# Antibody Fv designs against an SprT-like domain-containing protein

The target is an SprT-like domain-containing protein from a Rhodospirillaceae bacterium.

Target sequence: MPATSSNGPAVAERRSGWRLGTVAEVAEEWLVADRLARAASLGAAYQDCLDSVVEADGRAAVQAGKAWPHDQRIVLHQELLKPGREEDRDSTFLHECAHILADRHYGKPCRHGPLWRATIVMLGELPTTHHEIPYLSRKAHASYIWTCVACGEEYPFVRKPRRRIRDCYCRHCGPDRGVLKQTVPA

Starting Fv, numbered sequentially along each chain: VH: EVQLVESGGGLVQPGGSLRLSCAASGFSISSVWMHWVRQAPGKGLEWVASIYAGDGTTSYADSVKGRFTISADTSKNTAYLQMNSLRAEDTAVYYCARGPEEFDGIVFIKPLFLYWGQGTLVTVSS VL: DIQMTQSPSSLSASVGDRVTITCRASQSIDDDLAWYQQKPGKAPKLLIYSASSLQSGVPSRFSGSRSGTDFTLTISSLQPEDFATYYCQQYYNYTTATFGQGTKVEIK

Co-folded model of the target and the binder:
Amino acid sequence: MPATSSNGPAVAERRSGWRLGTVAEVAEEWLVADRLARAASLGAAYQDCLDSVVEADGRAAVQAGKAWPHDQRIVLHQELLKPGREEDRDSTFLHECAHILADRHYGKPCRHGPLWRATIVMLGELPTTHHEIPYLSRKAHASYIWTCVACGEEYPFVRKPRRRIRDCYCRHCGPDRGVLKQTVPA
Amino acid sequence: EVQLVESGGGLVQPGGSLRLSCAASGFSISSVWMHWVRQAPGKGLEWVASIYAGDGTTSYADSVKGRFTISADTSKNTAYLQMNSLRAEDTAVYYCARGPEEFDGIVFIKPLFLYWGQGTLVTVSS
Amino acid sequence: DIQMTQSPSSLSASVGDRVTITCRASQSIDDDLAWYQQKPGKAPKLLIYSASSLQSGVPSRFSGSRSGTDFTLTISSLQPEDFATYYCQQYYNYTTATFGQGTKVEIK
Repeated sequence: MPATSSNGPAVAERRSGWRLGTVAEVAEEWLVADRLARAASLGAAYQDCLDSVVEADGRAAVQAGKAWPHDQRIVLHQELLKPGREEDRDSTFLHECAHILADRHYGKPCRHGPLWRATIVMLGELPTTHHEIPYLSRKAHASYIWTCVACGEEYPFVRKPRRRIRDCYCRHCGPDRGVLKQTVPA
Repeated sequence: EVQLVESGGGLVQPGGSLRLSCAASGFSISSVWMHWVRQAPGKGLEWVASIYAGDGTTSYADSVKGRFTISADTSKNTAYLQMNSLRAEDTAVYYCARGPEEFDGIVFIKPLFLYWGQGTLVTVSS
Repeated sequence: DIQMTQSPSSLSASVGDRVTITCRASQSIDDDLAWYQQKPGKAPKLLIYSASSLQSGVPSRFSGSRSGTDFTLTISSLQPEDFATYYCQQYYNYTTATFGQGTKVEIK
């Protein structure tokens, strides 16, 4: 990633994220390489997918994940990397891999059409996964986050809550332990 | 529609016991604070007890602590007030009241009474 | 305990009058004050919460205000259906709630 100067008219092409590795490396680390290998029959498209770069990013413009099949690039939202979110993480990763596999194999943008659906089923995934990550959607657009000091649960809000934080408690921890504090991003 | 229906009031002798029920409909009692508020004949309102059925947290007025027990049965969507060692000054209409619903997994703790039942009369007299 | 002193204890007014009821807290309670209306033989009904916020479905002729520990309920133009007893209630502490003694509003 080229560093541009802070001084001048060159717009810094900033990436807020970091590289996780190639698809091959990430699939091995997350123990989904066997599922991805089900697409080995797609030949060159499979190899192109394995060589693709996976990044993590936390910026509000990034959804759960996005693929650029032509550029061999996948970006995943950093919230998917937190402990306890492995099912959402792996499903999103394979979903984006399916975009690279399908588009490169069939030589055209497949979006969520029949060719992509066939590809994602080959990987052992349901073709409708993105709407089941509600914490990600709120987190991406939140201006206020209230965090439980006992369990660490985050409660994101788009607008400032009408109730005062001190009058509220975390449902999971109760009124004595479930003390809330406002945390960044504001 | 939110409804609260109290029952179980009646005439009881001093030192006696009585159990009030508050049957709720239109919402789950596990997501709100439930309250009992009483009004002696010709007098004002007095808070008695509160429960959050979601975690079992309770609170009582000093005038009833040790004598009254608030409870909830979420499978019946019903709150209860067990009243023991009743005294003449416990004579009142007993209202069941509901607080604000939780929002996004966060509970508002303060006793604001958004919805009320129609009340049940308890008379403690020899 | 936080005591709520309500005044007047009763008043008489004509339809169309501006009516003001006051409630004083014995200590600071922030804006944690509610106003309720109770008609004879009926349960109380919430009118105002957070000192000045109008509950849904309550006519706009009702309003609330705060100055320090003094709270005011105002009915800008009294209607026949406003004949009732009005109570203030503090909810500053979660372990207690206390009400004022009530103000009976009678229509001439």

All structures and binding effects described here are computational predictions, not measurements.

## Heavy CDR-H3 and the target segment from D167 to H172

Round 1 applies heavy Y52→Q + I109→Q to the starting design, and the modelled interface improves. Heavy 52, in CDR-H2, only grazes target Y169 with either side chain. In CDR-H3, heavy Q109 keeps the isoleucine's backbone hydrogen bond to target D167 and its packing on Y169, but no longer packs on D167 or P175. Glutamine may suit this partly polar surface, though the contacts do not explain the gain or show which mutation supplies it. Both enter the incumbent, the best design so far.

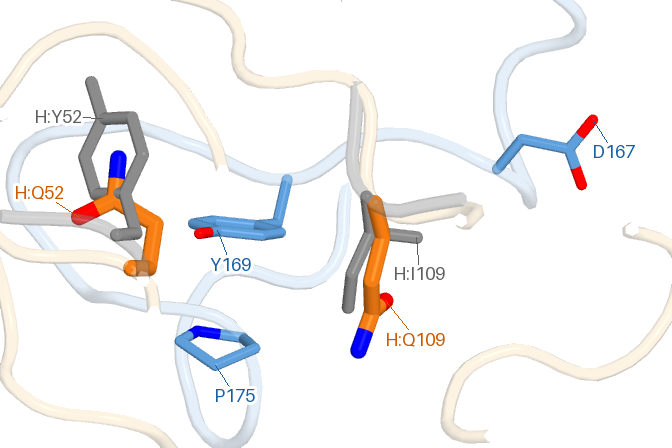
Heavy Y52→Q + I109→Q near target D167, Y169 and P175, with old side chains gray, new ones orange and target residues blue. Each close-up shows one of several predicted models, with close polar atoms joined by dashes; the description keeps to bonds found in a majority of the models.

With heavy D104→I + G105→D in round 2, computed binding goes down. Heavy D104 forms a salt bridge with target R138 and packs on F157, whereas isoleucine finds no steady partner. Heavy D105 retains the glycine's backbone bond to target R171, adds a salt bridge to it, and contacts Y155 and H172. However, the pose shifts and heavy E102 loses its own salt bridge to target R171. The new acid may simply displace an existing one while R138 loses its partner. Neither mutation is kept.

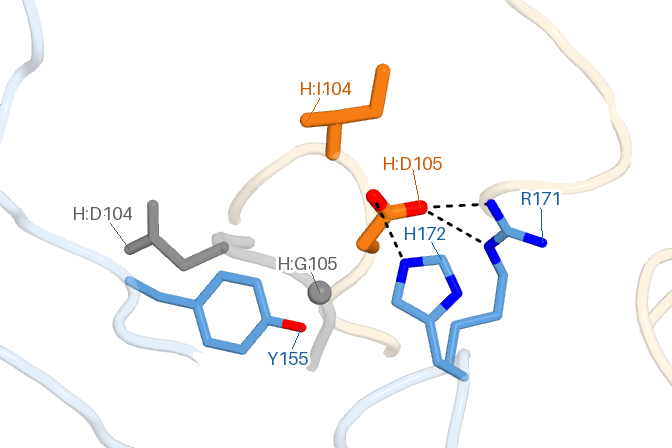
Heavy D104→I + G105→D with target Y155, R171 and H172.

Round 3 tries heavy G105→T + F108→L, which ranks far lower than the incumbent and yields no reliable pose. Branched threonine could strain the loop where heavy G105 bonds to the backbone of target R171. Leucine also removes the flat ring that heavy F108 lays against target R163 and D167. Either could be responsible, and both are dropped.

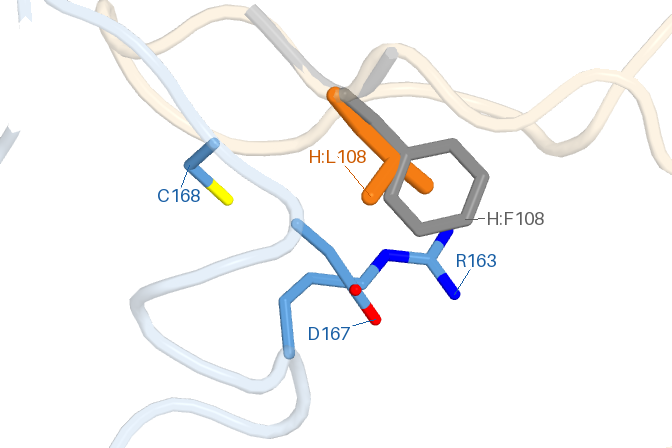
Heavy F108→L beside target R163, D167 and C168.

Heavy V107→P, in round 4, is predicted to be severely damaging and is discarded. The valine packs on target Y169 and R171 and pairs backbone to backbone with Y169. Proline has no amide hydrogen to donate and restricts the chain's shape, so it probably breaks that pairing. The variant cannot be placed on the target with confidence.

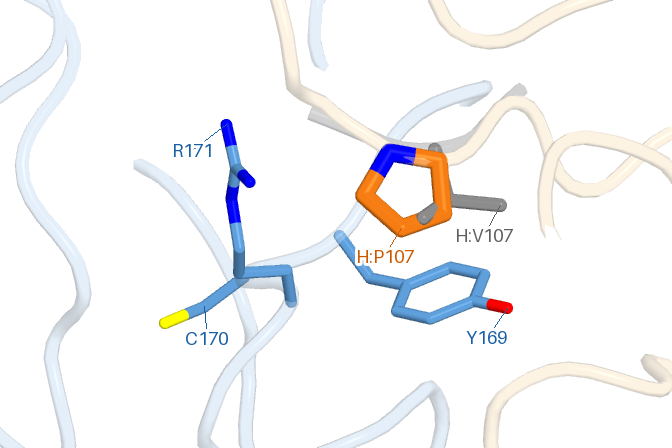
Heavy V107→P next to target Y169, C170 and R171.

## Heavy CDR-H2 and the surface around target R171 and P175

Round 5 introduces heavy G54→Y, and the design is predicted to bind better. The glycine makes no lasting contact, while the tyrosine packs on target R171. Aromatic rings pair well with arginine's flat, charged end, which plausibly accounts for the benefit of this single mutation. Heavy Y54 joins the incumbent.

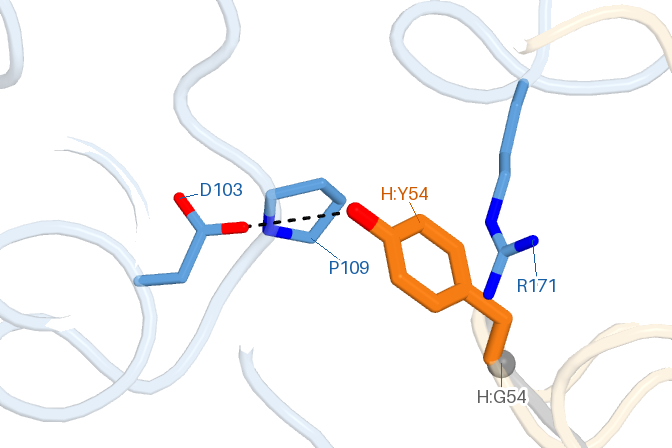
Heavy G54→Y with target R171 among the residues drawn.

In round 6, heavy D55→Y + F103→E makes the modelled interface deteriorate sharply. Heavy D55 only brushes the target, whereas tyrosine packs on target C173, G174 and P175 and hydrogen-bonds to the backbone of R171 and G174. In CDR-H3, heavy E103 gains salt bridges to target R162 and R163 but gives up the phenylalanine's packing on W146, F157 and C168. The pose moves, and heavy Y54 leaves target R171. Lost hydrophobic packing and lost arginine contact are both plausible costs. The incumbent stands.

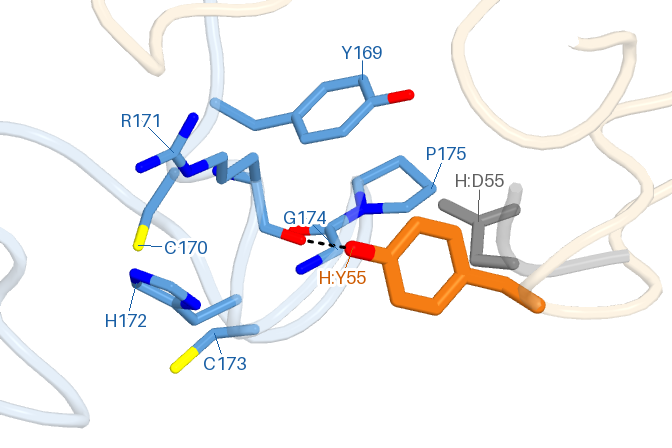
Heavy D55→Y along the target stretch from Y169 to P175.

Round 7 tests heavy D55→Y alone, and it ranks far lower than the incumbent. The tyrosine makes the same new contacts and heavy W33 again gains packing on target P175, but heavy Y54 once more loses target R171. The neighbouring rings may compete for room, so added contacts need not mean a better interface. This rejected mutation is enough for a large drop, leaving the effect of heavy F103→E unresolved.

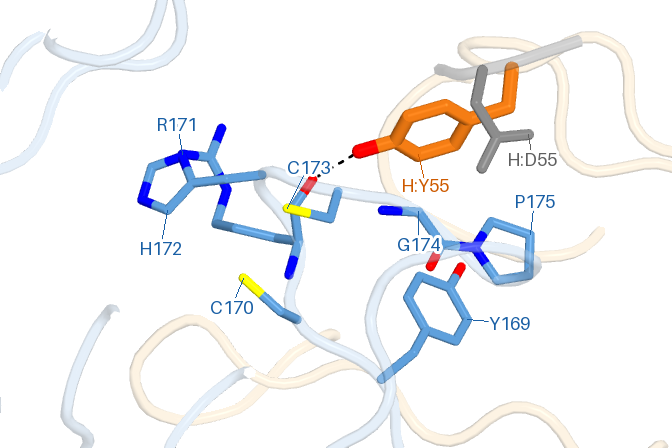
Heavy D55→Y with target R171, C173, G174 and P175.

Computed binding goes down for heavy Y54→G + D55→N in round 8. Glycine surrenders the packing on target R171, and asparagine, like the aspartate it replaces, only skims target G174 and P175. Undoing round 5 could explain the whole result, so little can be said about the charge at heavy 55. Neither mutation carries forward.

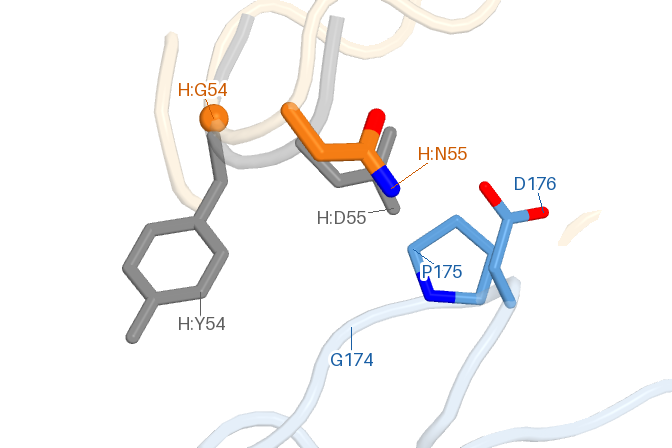
Heavy Y54→G + D55→N near target G174, P175 and D176.

## The light chain and the CDR-H3 core

Round 9 combines heavy V107→P + light Y94→L, and the design is predicted to bind much worse, with no trustworthy pose. Leucine lacks the hydroxyl with which light Y94, in CDR-L3, can hydrogen-bond to the backbone of target R166. But the proline already had this effect alone in round 4, so the light mutation cannot be judged. The pair is set aside.

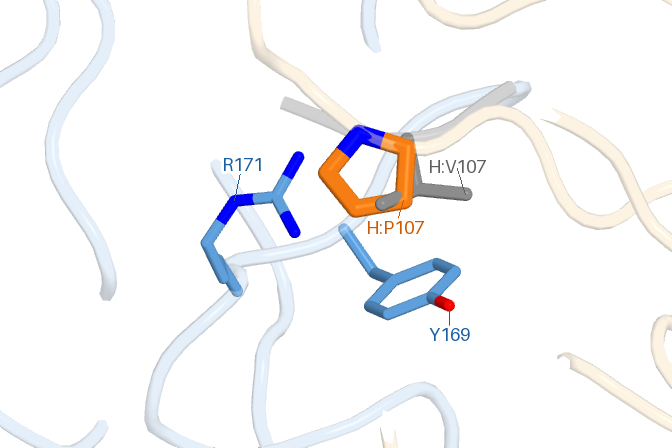
Heavy V107→P beside target Y169 and R171.

Light D32→Q, in round 10, sends computed binding steeply down. This CDR-L1 aspartate forms a salt bridge with target R164 while sitting near the like charge of target D167. Glutamine removes both the attraction and the repulsion, making only glancing contact with either residue, and heavy F103 also loses its packing on target W146 and C168. The salt bridge appears to outweigh the nearby repulsion and may help seat the whole Fv. Light D32 stays.

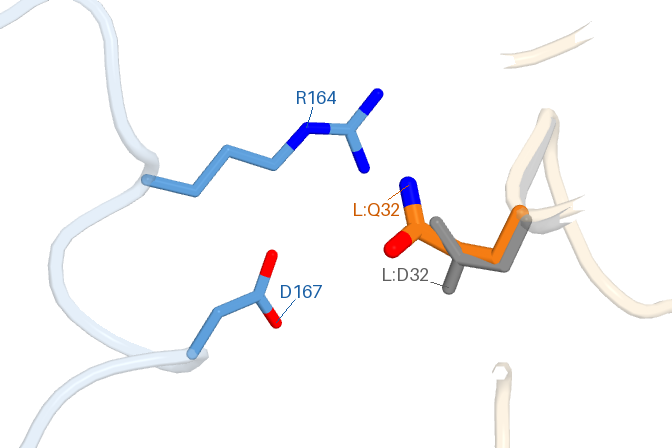
Light D32→Q with target R164 and D167.

Round 11 brings heavy S28→L + I106→R, a pair predicted to be very damaging. Heavy S28, in CDR-H1, has no stable target contact, but heavy I106 nestles among target W146, Y155, F157, C168 and L180. Forcing a long, charged side chain into that hydrophobic pocket is the likelier cause, although it is not tested alone. No dependable pose emerges, and the incumbent is unchanged.

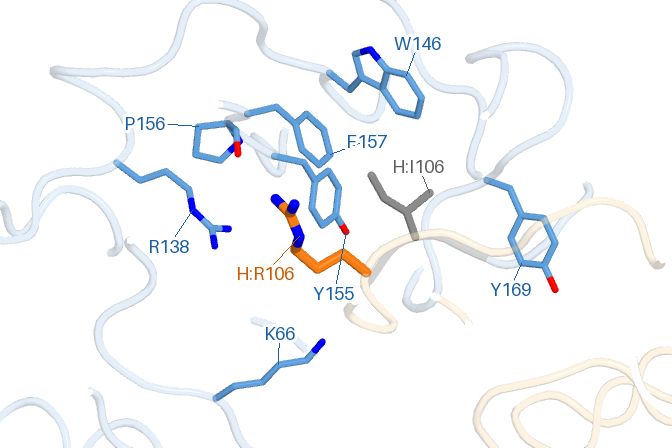
Heavy I106→R with target residues including W146, Y155 and F157.

## Heavy-chain contacts around target D167, Y169 and R171

The design from round 12, heavy Y54→G + Q109→I, ranks lower and is not retained. Isoleucine keeps the backbone bond to target D167 and restores packing on D167 and P175, while heavy D55 gains a hydrogen bond to target Y169. Glycine, however, again leaves target R171 without its aromatic partner. That loss could suffice, so this round does not establish whether glutamine is preferable to isoleucine at heavy 109.

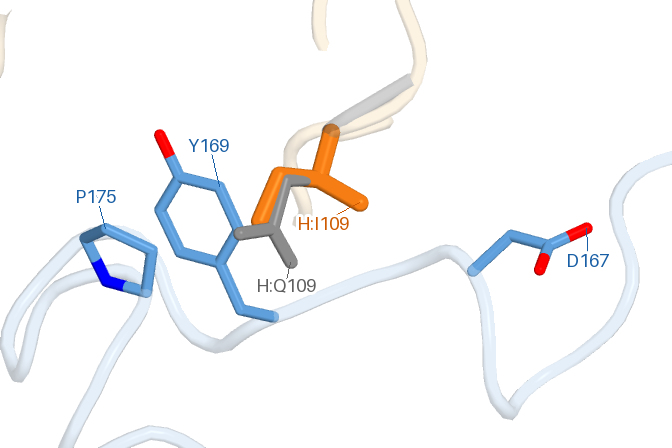
Heavy Q109→I beside target D167, Y169 and P175.

Round 13 makes heavy W33→F + F108→Y, which is predicted to be advantageous. In CDR-H1, heavy W33 hydrogen-bonds to target Y169, while the smaller phenylalanine hardly reaches it. The pose shifts, and heavy D55 takes over as the hydrogen-bond partner of Y169. Heavy Y108 preserves the ring packing on target R163 and D167, and its hydroxyl may suit those charged surroundings, although it forms no evident new bond. The credit belongs to the pair, and both pass into the incumbent.

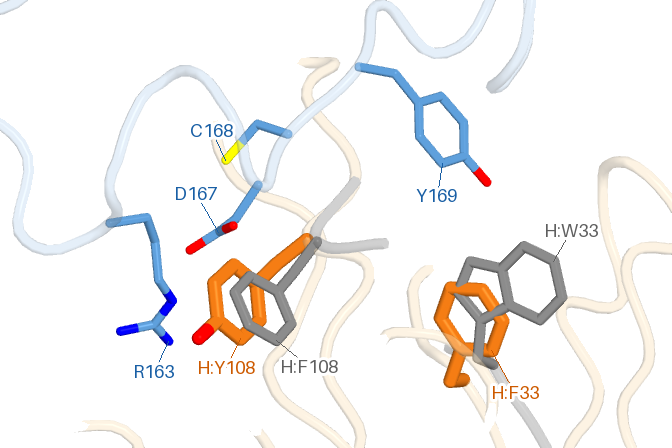
Heavy W33→F + F108→Y with target R163, D167, C168 and Y169.

With heavy Q109→G in round 14, the modelled interface deteriorates. The backbone bond to target D167 survives, but the packing that glutamine makes on D167 and Y169 in the current incumbent disappears. Heavy F33 gains packing on target Y169, apparently without making up the difference. The position seems to need a side chain, whether for packing or to steady the loop, so glutamine remains.

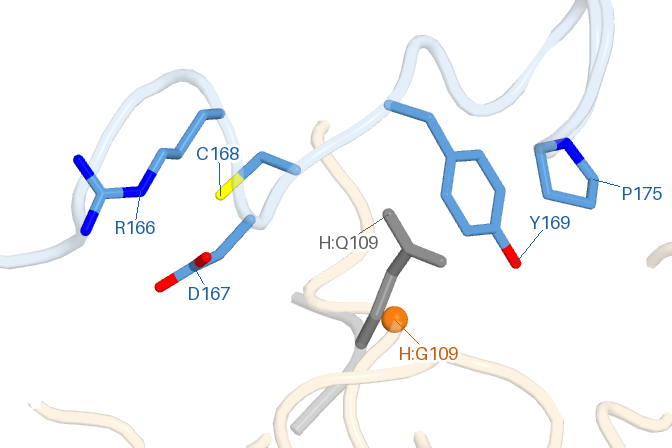
Heavy Q109→G amid target R166, D167, Y169 and P175.

Round 15 tries heavy Y54→R + G105→S, and the design is predicted to bind worse. Heavy R54 still packs on target R171 but brings one positive charge close to another. Heavy S105 keeps the backbone bond to R171 and adds a further hydrogen bond, while heavy P100 loses its packing on target R163. Charge repulsion is a reasonable explanation, though a cost from replacing the glycine cannot be excluded. Both mutations are dropped.

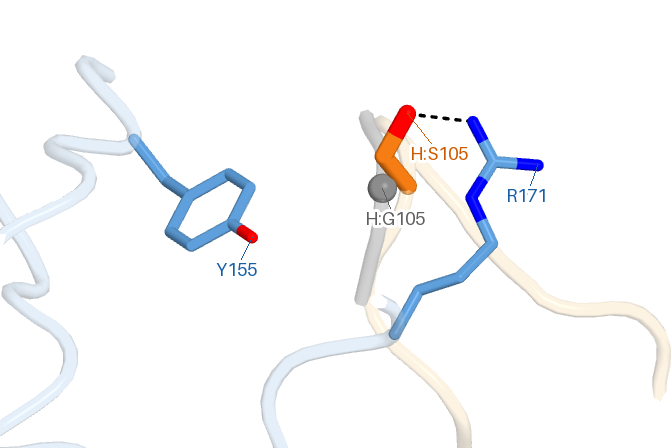
Heavy G105→S near target Y155 and R171.

## The resulting interface

The best design overall comes from round 13 and carries heavy W33→F + Y52→Q + G54→Y + F108→Y + I109→Q, with the light chain unchanged. It ranks far higher than the start, and its interface is predicted with confidence.

Final Fv: VH: EVQLVESGGGLVQPGGSLRLSCAASGFSISSVFMHWVRQAPGKGLEWVASIQAYDGTTSYADSVKGRFTISADTSKNTAYLQMNSLRAEDTAVYYCARGPEEFDGIVYQKPLFLYWGQGTLVTVSS VL: DIQMTQSPSSLSASVGDRVTITCRASQSIDDDLAWYQQKPGKAPKLLIYSASSLQSGVPSRFSGSRSGTDFTLTISSLQPEDFATYYCQQYYNYTTATFGQGTKVEIK

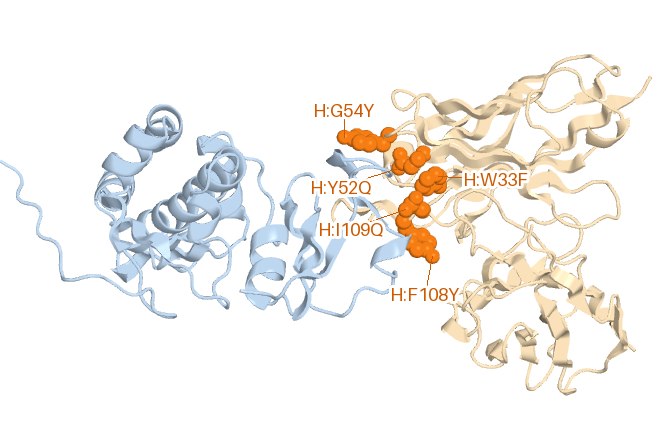
The whole final complex, with the target pale blue, the Fv pale orange and side chains that differ from the start shown as orange spheres.

The predictions favor an intact CDR-H3 core, with heavy G105, V107 and Q109 bonding to the backbones of target R171, Y169 and D167 respectively. They favor hydrophobic side chains at heavy 103 and 106 for the pocket around target W146, F157 and C168, an aromatic ring at heavy 108, and a packing side chain at heavy 109. Every variant replacing heavy G105 ranks lower, though each carries a second mutation.

Around that core, the modelled interface pairs target arginines with acids: heavy D104 with R138, heavy E102 with R171, light D30 with R164 and R166, and light D32 with R164. Of these, only light D32 is tested alone. Target D167 is met by heavy K110 and light Y94. The clearest individual gain is tyrosine at heavy 54 against target R171, and the small aspartate beside it at heavy 55 bonds to target Y169 in the pose adopted with heavy F33 and Y108.

The predictions argue most directly against proline at heavy 107, tyrosine at heavy 55 beside Y54, glycine at heavy 109 and a neutral glutamine at light 32. Paired mutations also suggest keeping charge out of the hydrophobic pocket and positive side chains away from target R171.